# Swapping side chains on a nanobody against a Fis family regulator

The surface covered by this nanobody (VHH) consisted of two stretches of a Fis family transcriptional regulator from Gammaproteobacteria. One was an acidic helix end running into a loop, and the other was a mostly helical segment bearing histidines and a phenylalanine. Every structure and binding outcome here was predicted computationally, and none was measured.

Target: MKKTDKKIENAIRIALTEVCDLALDEVPGFKWITHFVNYDAFPGSLIVVCVFATKSDLASALSTHHDDFLRTLITNKLSAANIQCKDSQQYVRFDSEETWEVQRYRLH

Starting nanobody: QVQLVESGGGLVQPRGSLRLSCAASGFTVSRYPMSWYRQAPGKEREMVSTIYVVNDLTNYSDSVKGRFTISRDNAKNTVYLHMNSLKPEDTAVYYCNAQNAKDTPWGQGTQVTVSS

Modelled complex:
């Protein structure tokens, strides 16, 4: 990993830690957040995944539009770290611990 | 004791406007996400809009986006729903509640009736 890639990785981790702390307080059923990135294709390769405890928690969050809030919060925190991603409908994904498969994100 | 009192409903013609108020006592509205819900006769209660603690970020159901605006006045401990371009489909009893607050009882709601 290049020096500049390590710097970007640290900025992403800091921004998403802030998102996680806020989402744990404001979004029922939210558990954790993670990201996947190929720095040779950054920023277009960035994927951010919000993970809920159960499928039911995820369904409830979507029906009450917490996904819109999470997309906005993530975009704002990344932008404050000078990380501009163009389409949060594409780079922000939602999953649950009951459906979690890491291979889903690594190969895509 | 925690109490929520909705007001401001009424009979209004299509394309009209109303402002609903949700006055809270026993807790501070600025510390919790606050939501408006509505329930039409024979239907389940549905979320309409939420205002979040962080940066007063908001969300809206698709049926009301662009027509309704949620806001909060922390000095009055009150949440508002500004409703514009009202349609008969908006006819319902409107309720507010705090998401993630423990044991927040429902208020009586306020009736909004949009004539057809």
């Amino acid at each position: 990993m290049k020096k500049t890639d390590k710097k970007i990785e640290n900025a992403i981790r800091i921004a998403l830690t802030e998102v996680c702390d806020l989402a744990l307080d404001e979004v029922p059923g939210f558990k954790w957040i993670t990201h996947f990135v190929n720095y040779d294709a950054f920023p277009g390769s960035l994927i951010v995944v919000c993970v809920f405890a159960t499928k039911s928690d995820l369904a409830s969050a979507l029906s009450t539009h917490h996904d819109d809030f999470l997309r906005t919060l993530i975009t704002n925190k990344l932008s404050a770290a000078n990380i501009q991603c163009k389409d949060s409908q594409q780079y922000v994904r939602f999953d649950s611990e009951e459906t979690w498969e890491v291979q889903r994100y690594r190969l895509h | 004791q925690v109490q929520l009192v909705e007001s401001g409903g009424g009979l209004v013609q299509p394309r009209g406007s109303l402002r609903l108020s949700c006055a809270a006592s026993g807790f501070t509205v600025s510390r919790y996400p606050m939501s408006w819900y509505r329930q039409a006769p024979g239907k389940e209660r549905e979320m309409v809009s939420t205002i979040y603690v962080v940066n007063d970020l908001t969300n809206y159901s698709d049926s009301v986006k662009g027509r309704f605006t949620i806001s909060r006045d922390n000095a009055k401990n009150t949440v508002y729903l500004h409703m514009n371009s009202l349609k008969p489909e908006d006819t319902a009893v409107y309720y507010c509640n705090a998401q993630n607050a423990k044991d927040t009882p429902w208020g009586q709601g306020t009736q909004v009736t949009v004539s057809s």

On the target, the first stretch ran from Leu22 to Pro28 and the second from Ser63 to Leu73. The nanobody's CDR2 bridged them, CDR1 met the first, CDR3 reached both, and the framework touched the second. Numbering is sequential along each chain, with no antibody scheme applied. Each mutant was compared with the parent, meaning the best design up to that point.

## 1. Y52R

Given Y52R, the model expected greatly diminished binding. The binder's Tyr52, in CDR2, had rested against the target's Glu26, His66 and Phe69 and hydrogen-bonded to His66. Arginine left no reliable binding pose, perhaps because a flexible, charged chain could not replace a ring spanning both stretches. The parent stayed.

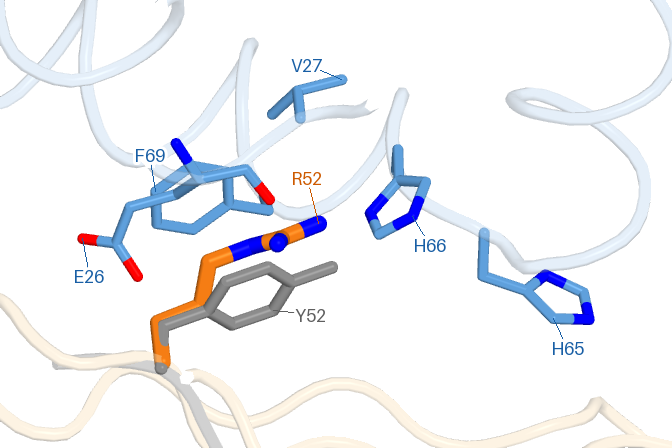
Y52R laid onto the parent's pose, with the old side chain gray, the new one orange, and target residues including Glu26, His66 and Phe69 blue. In every panel, a dashed line is a polar contact in that particular model; only those that persist from model to model count as bonds in the text.

## 2. N100S

N100S was predicted to bind about on par with the parent. The binder's Asn100, in CDR3, had hydrogen-bonded to the backbone of the target's Asp25 and touched Pro28, whereas serine only grazed both. The binder's Asn59 also lost its bond to the target's Thr64 backbone. These bonds apparently counted for little, but the swap was not kept.

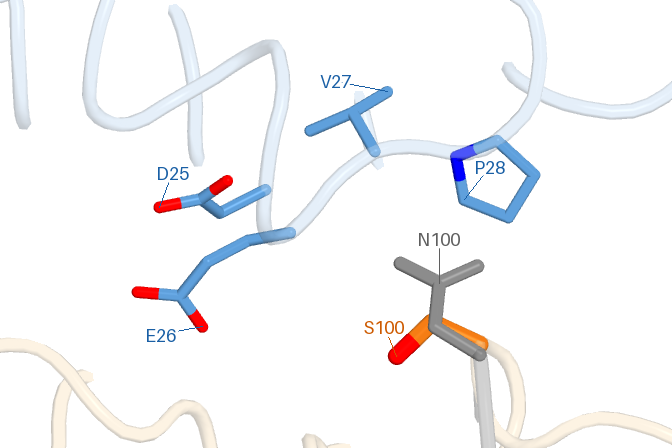
N100S beside the target's Asp25, Glu26, Val27 and Pro28.

## 3. Q99V

With Q99V, the modelled binder held the target more firmly. Position 99, in CDR3, traded a hydrogen bond to the target's His66 for nonpolar contact with Pro28, and the binder's Val53 settled against the target's Glu26. That snugger fit seemingly outweighed further losses: the binder's Asn59 let go of the target's Thr64 backbone, and framework Lys65 lost its salt bridge to the target's Asp68. This mutant became the parent.

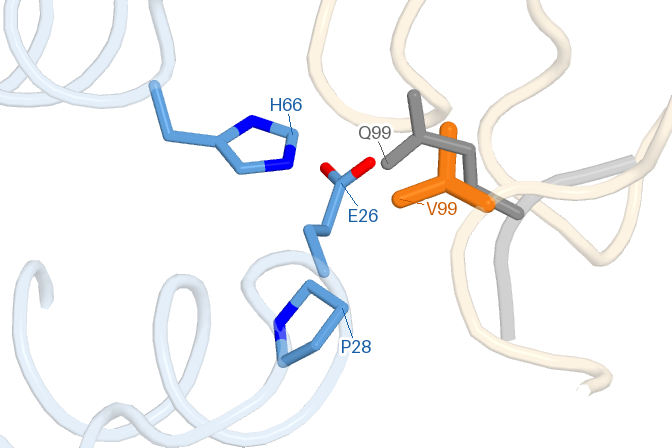
Q99V with the target's Glu26, Pro28 and His66.

## 4. Y52K

For predicted binding, Y52K was very harmful. Tyrosine's contacts with the target's Glu26, His66 and Phe69 gave way to an uncertain pose. As with arginine, a positive charge near Glu26 seemed a poor substitute for the ring, and the swap was dropped.

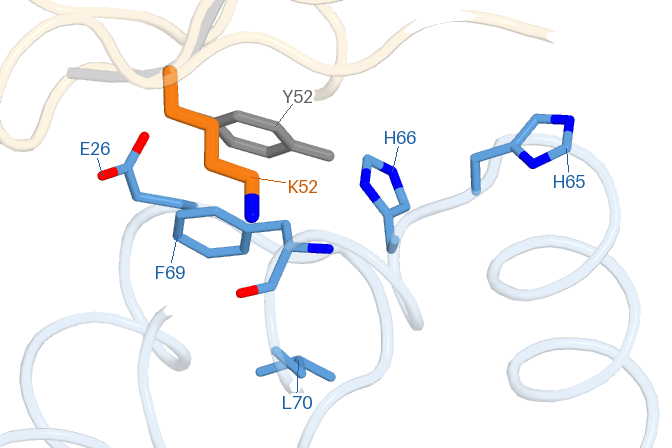
Y52K overlaid on the parent's pose near the target's Glu26, His66 and Phe69.

## 5. Y52I and L57H

Given Y52I and L57H, the model expected much weaker binding and could not place the nanobody reliably. The pair removed Tyr52's ring and put a more polar residue where CDR2's Leu57 had lain against the target's Phe69 and Thr72. Either could have been responsible, and neither was kept.

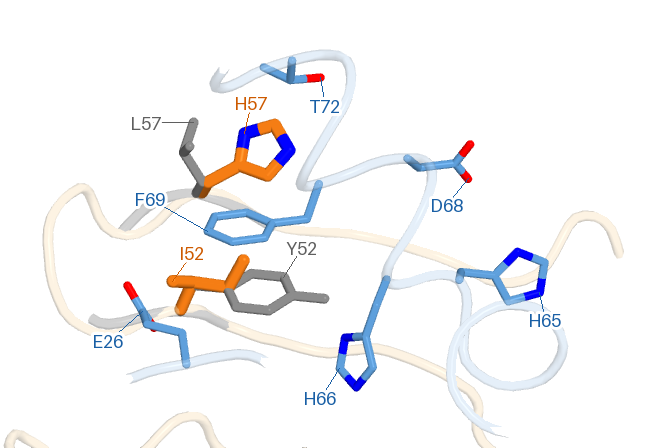
Y52I and L57H on the parent's pose, with the target's Glu26, His66, Phe69 and Thr72.

## 6. P33V, Y52H and N100H

P33V, Y52H and N100H together were predicted to bind far more loosely than the parent. The binder's Pro33, in CDR1, had touched the target's Glu26, Tyr52 had bridged the site, and Asn100 had bonded to the target's Asp25 backbone. With no credible pose left, the cause could not be singled out. All three were discarded.

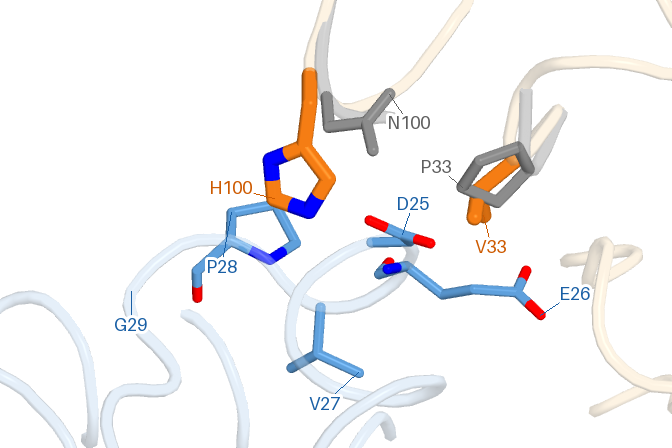
N100H and P33V overlaid on the parent's pose beside the target's Asp25 to Gly29.

## 7. Y52F, V53I and L57A

With Y52F, V53I and L57A, the modelled binder held on far less firmly and had no dependable pose. Phenylalanine lacked the hydroxyl for bonding to the target's His66, isoleucine added bulk beside its Glu26, and alanine offered less surface to its Phe69 and Thr72. The loss could therefore not be pinned on the hydroxyl alone. The parent stayed.

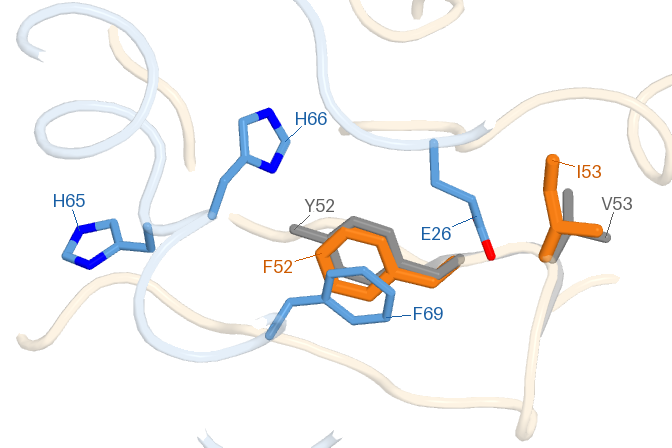
Y52F and V53I on the parent's pose, with the target's Glu26, His65, His66 and Phe69.

## 8. P33H

P33H was very harmful to predicted binding and was dropped. Proline had sat against the target's Glu26, and histidine left the pose unresolved. This suggested little room for a larger side chain there.

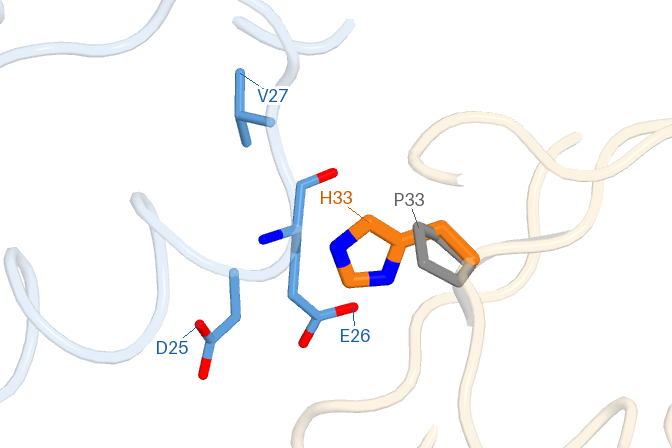
P33H laid onto the parent's pose by the target's Asp25, Glu26 and Val27.

## 9. L57M

Given L57M, the model expected improved binding. Methionine touched the same target residues as leucine, Phe69 and Thr72, so the contacts alone did not explain the gain. Its flexible, sulfur-containing chain may have fitted the aromatic ring better. This mutant became the parent.

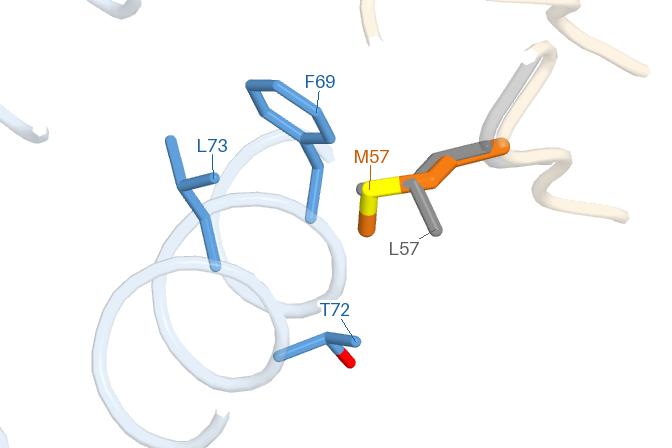
L57M against the target's Phe69, Thr72 and Leu73.

## 10. Y52I

Y52I alone was predicted to bind far more loosely than the parent, which stayed. Tyrosine's hold on the target's Glu26, His66 and Phe69 was replaced by no trustworthy pose. Being hydrophobic was apparently not enough here, and this swap could have accounted for mutant 5 by itself.

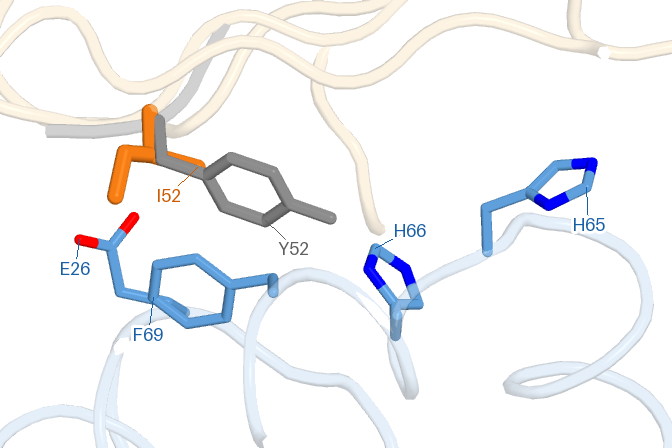
Y52I overlaid on the parent's pose among the target's Glu26, His65, His66 and Phe69.

## 11. N59R

With N59R, the modelled binder held the target less firmly. CDR2's Asn59 had hydrogen-bonded to the backbone of the target's His65, while arginine found no stable partner. The pose shifted, pulling the binder's Met47 off the target's His65 and its Met57 off the target's Thr72. The short amide probably helped seat this edge, and it was retained.

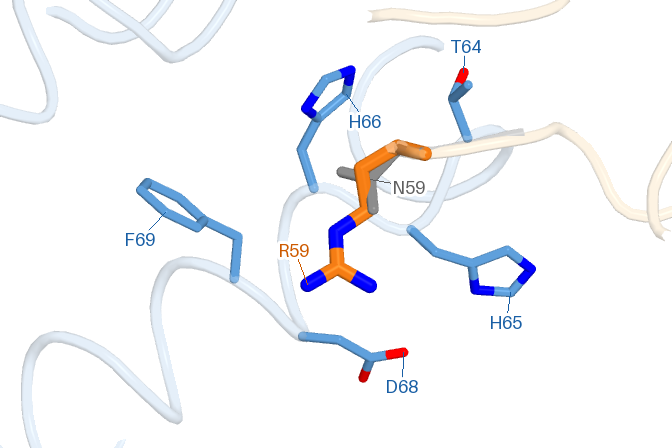
N59R near the target's Thr64, His65 and His66, with the old binder laid onto the new pose.

## 12. Y52S

For predicted binding, Y52S was severely damaging and left no convincing pose. Serine still had a hydroxyl, but presumably lacked both the reach to the target's His66 and the surface to cover its Glu26 and Phe69. Tyr52 stayed.

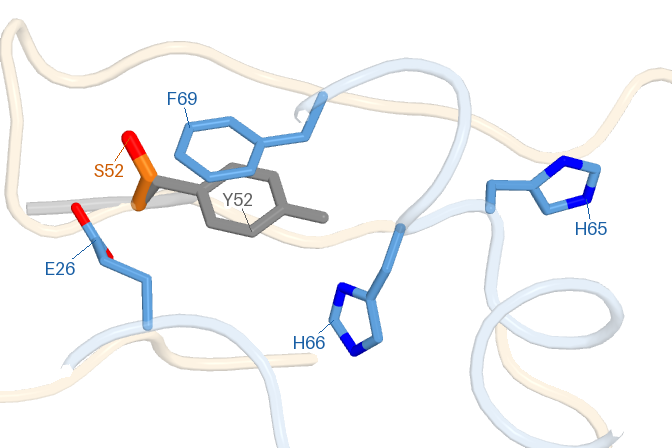
Y52S on the parent's pose, facing the target's Glu26, His66 and Phe69.

## 13. P33L, Y52H and V53F

Given P33L, Y52H and V53F, the model expected sharply reduced binding. All three original residues had touched the target's Glu26, with Val53 also bonding to it through backbone. The mutant had no reliable pose, whether from crowding, loss of the tyrosine or both, and was discarded.

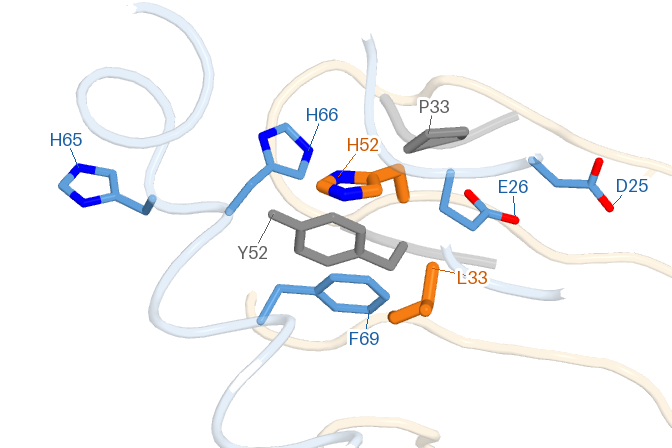
Y52H and P33L with the target's Asp25, Glu26, His66 and Phe69.

## 14. P33G, V53K and N100M

P33G, V53K and N100M together were predicted to bind more tightly than the parent. The binder's Gly33 only brushed the target's Glu26. Lys53 kept valine's contact and backbone bond with Glu26 and added a salt bridge to the target's Asp25. Met100 gave up asparagine's bonds to the target's Leu24 and Asp25 backbone but lay along Asp25, Glu26, Val27 and Pro28.

Charge pairing and wider coverage both plausibly suited this acidic stretch, though no single swap could be credited. All three were carried forward.

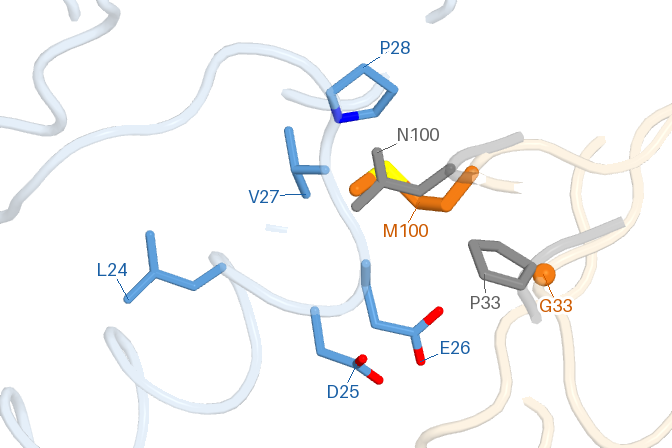
N100M and P33G beside the target's Leu24 to Pro28.

## 15. G33N, V54W and V99T

With G33N, V54W and V99T, the modelled binder held on much less firmly and lost its defined pose. CDR2's Val54 had nestled among the target's Leu22, Glu26 and Phe69, with a backbone bond to Glu26, where tryptophan may have been too large. Asn33 also added bulk near Glu26, and Thr99 brought polarity to the contact with the target's Pro28. Any of these could have hurt, and none was kept.

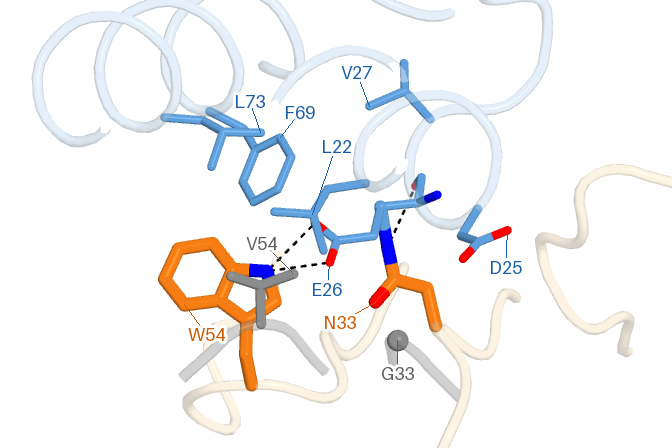
V54W and G33N with the target's Leu22, Glu26, Phe69 and Leu73.

## 16. N55D and A101K

For predicted binding, N55D and A101K together were beneficial. Neither position 55 in CDR2 nor 101 in CDR3 touched the target consistently, before or after, so the contacts offered no explanation. Both swaps went into the new parent.

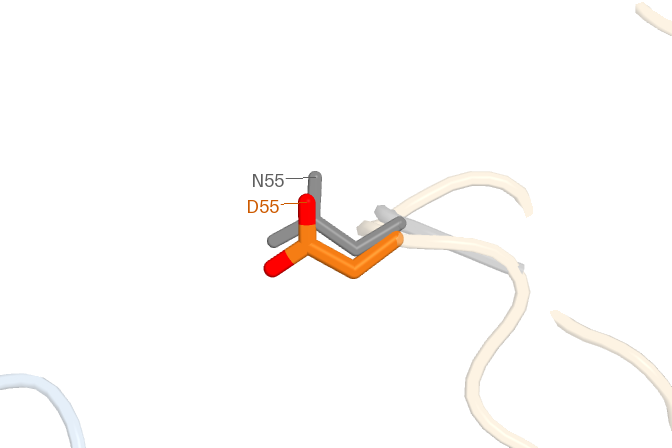
N55D, with no target residue near enough to be drawn.

## 17. M100V

Given M100V, the model expected diminished binding. Valine still touched the target's Glu26 and Pro28 but lost methionine's contact with Asp25 and Val27. The longer chain's reach probably mattered, which suggested that Met100 had contributed in mutant 14. Methionine stayed.

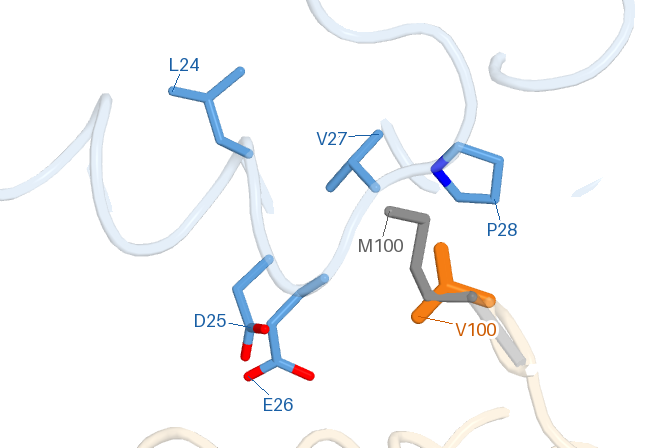
M100V alongside the target's Leu24 to Pro28.

## 18. G33Y and K53R

G33Y and K53R together were predicted to bind far more loosely, with no reliable pose. Tyrosine put a large ring where glycine had skimmed the target's Glu26, while arginine kept the charge that had paired Lys53 with the target's Asp25. Given P33H, crowding at position 33 was the likelier cause, although K53R was not tested alone. The parent stayed.

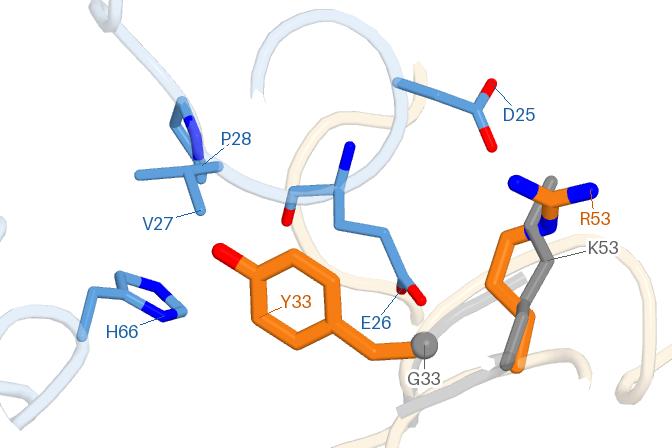
K53R and G33Y laid onto the parent's pose near the target's Asp25, Glu26 and Pro28.

## The final design

The best design was mutant 16, carrying P33G, V53K, N55D, L57M, Q99V, N100M and A101K. It was predicted to bind far better than the starting nanobody, with a confidently modelled interface.

Final nanobody: QVQLVESGGGLVQPRGSLRLSCAASGFTVSRYGMSWYRQAPGKEREMVSTIYKVDDMTNYSDSVKGRFTISRDNAKNTVYLHMNSLKPEDTAVYYCNAVMKKDTPWGQGTQVTVSS

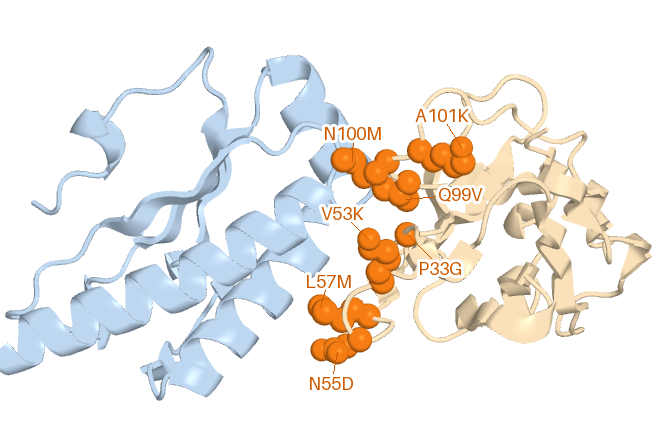
The whole final complex, with the target pale blue, the binder pale orange and side chains that differ from the start as orange spheres.

## What this target wants

Above all, the predictions favored tyrosine at binder position 52, spanning the target's Glu26, His66 and Phe69 and hydrogen-bonding to His66. Every mutant lacking it fared far worse, although phenylalanine and histidine were tried only alongside other swaps.

On the acidic stretch, the favored design offered Lys53 to the target's Asp25, a compact nonpolar Val99 to its Pro28, and a long Met100 along Asp25 to Pro28. The binder's Val54 fitted between the stretches. On the second stretch, the predictions favored a flexible, hydrophobic Met57 against the target's Phe69 and Thr72, and a short, polar Asn59 at its His65 backbone, with framework Met47 resting on the target's Thr64 and His65. The binder's Asp55 and Lys101 were favored as a pair, for no evident reason.

The predictions argued against replacing the binder's Tyr52, putting arginine at 59, or shortening Met100 to valine. They also argued against bulk at position 33, where only proline and glycine appeared in designs that held their pose.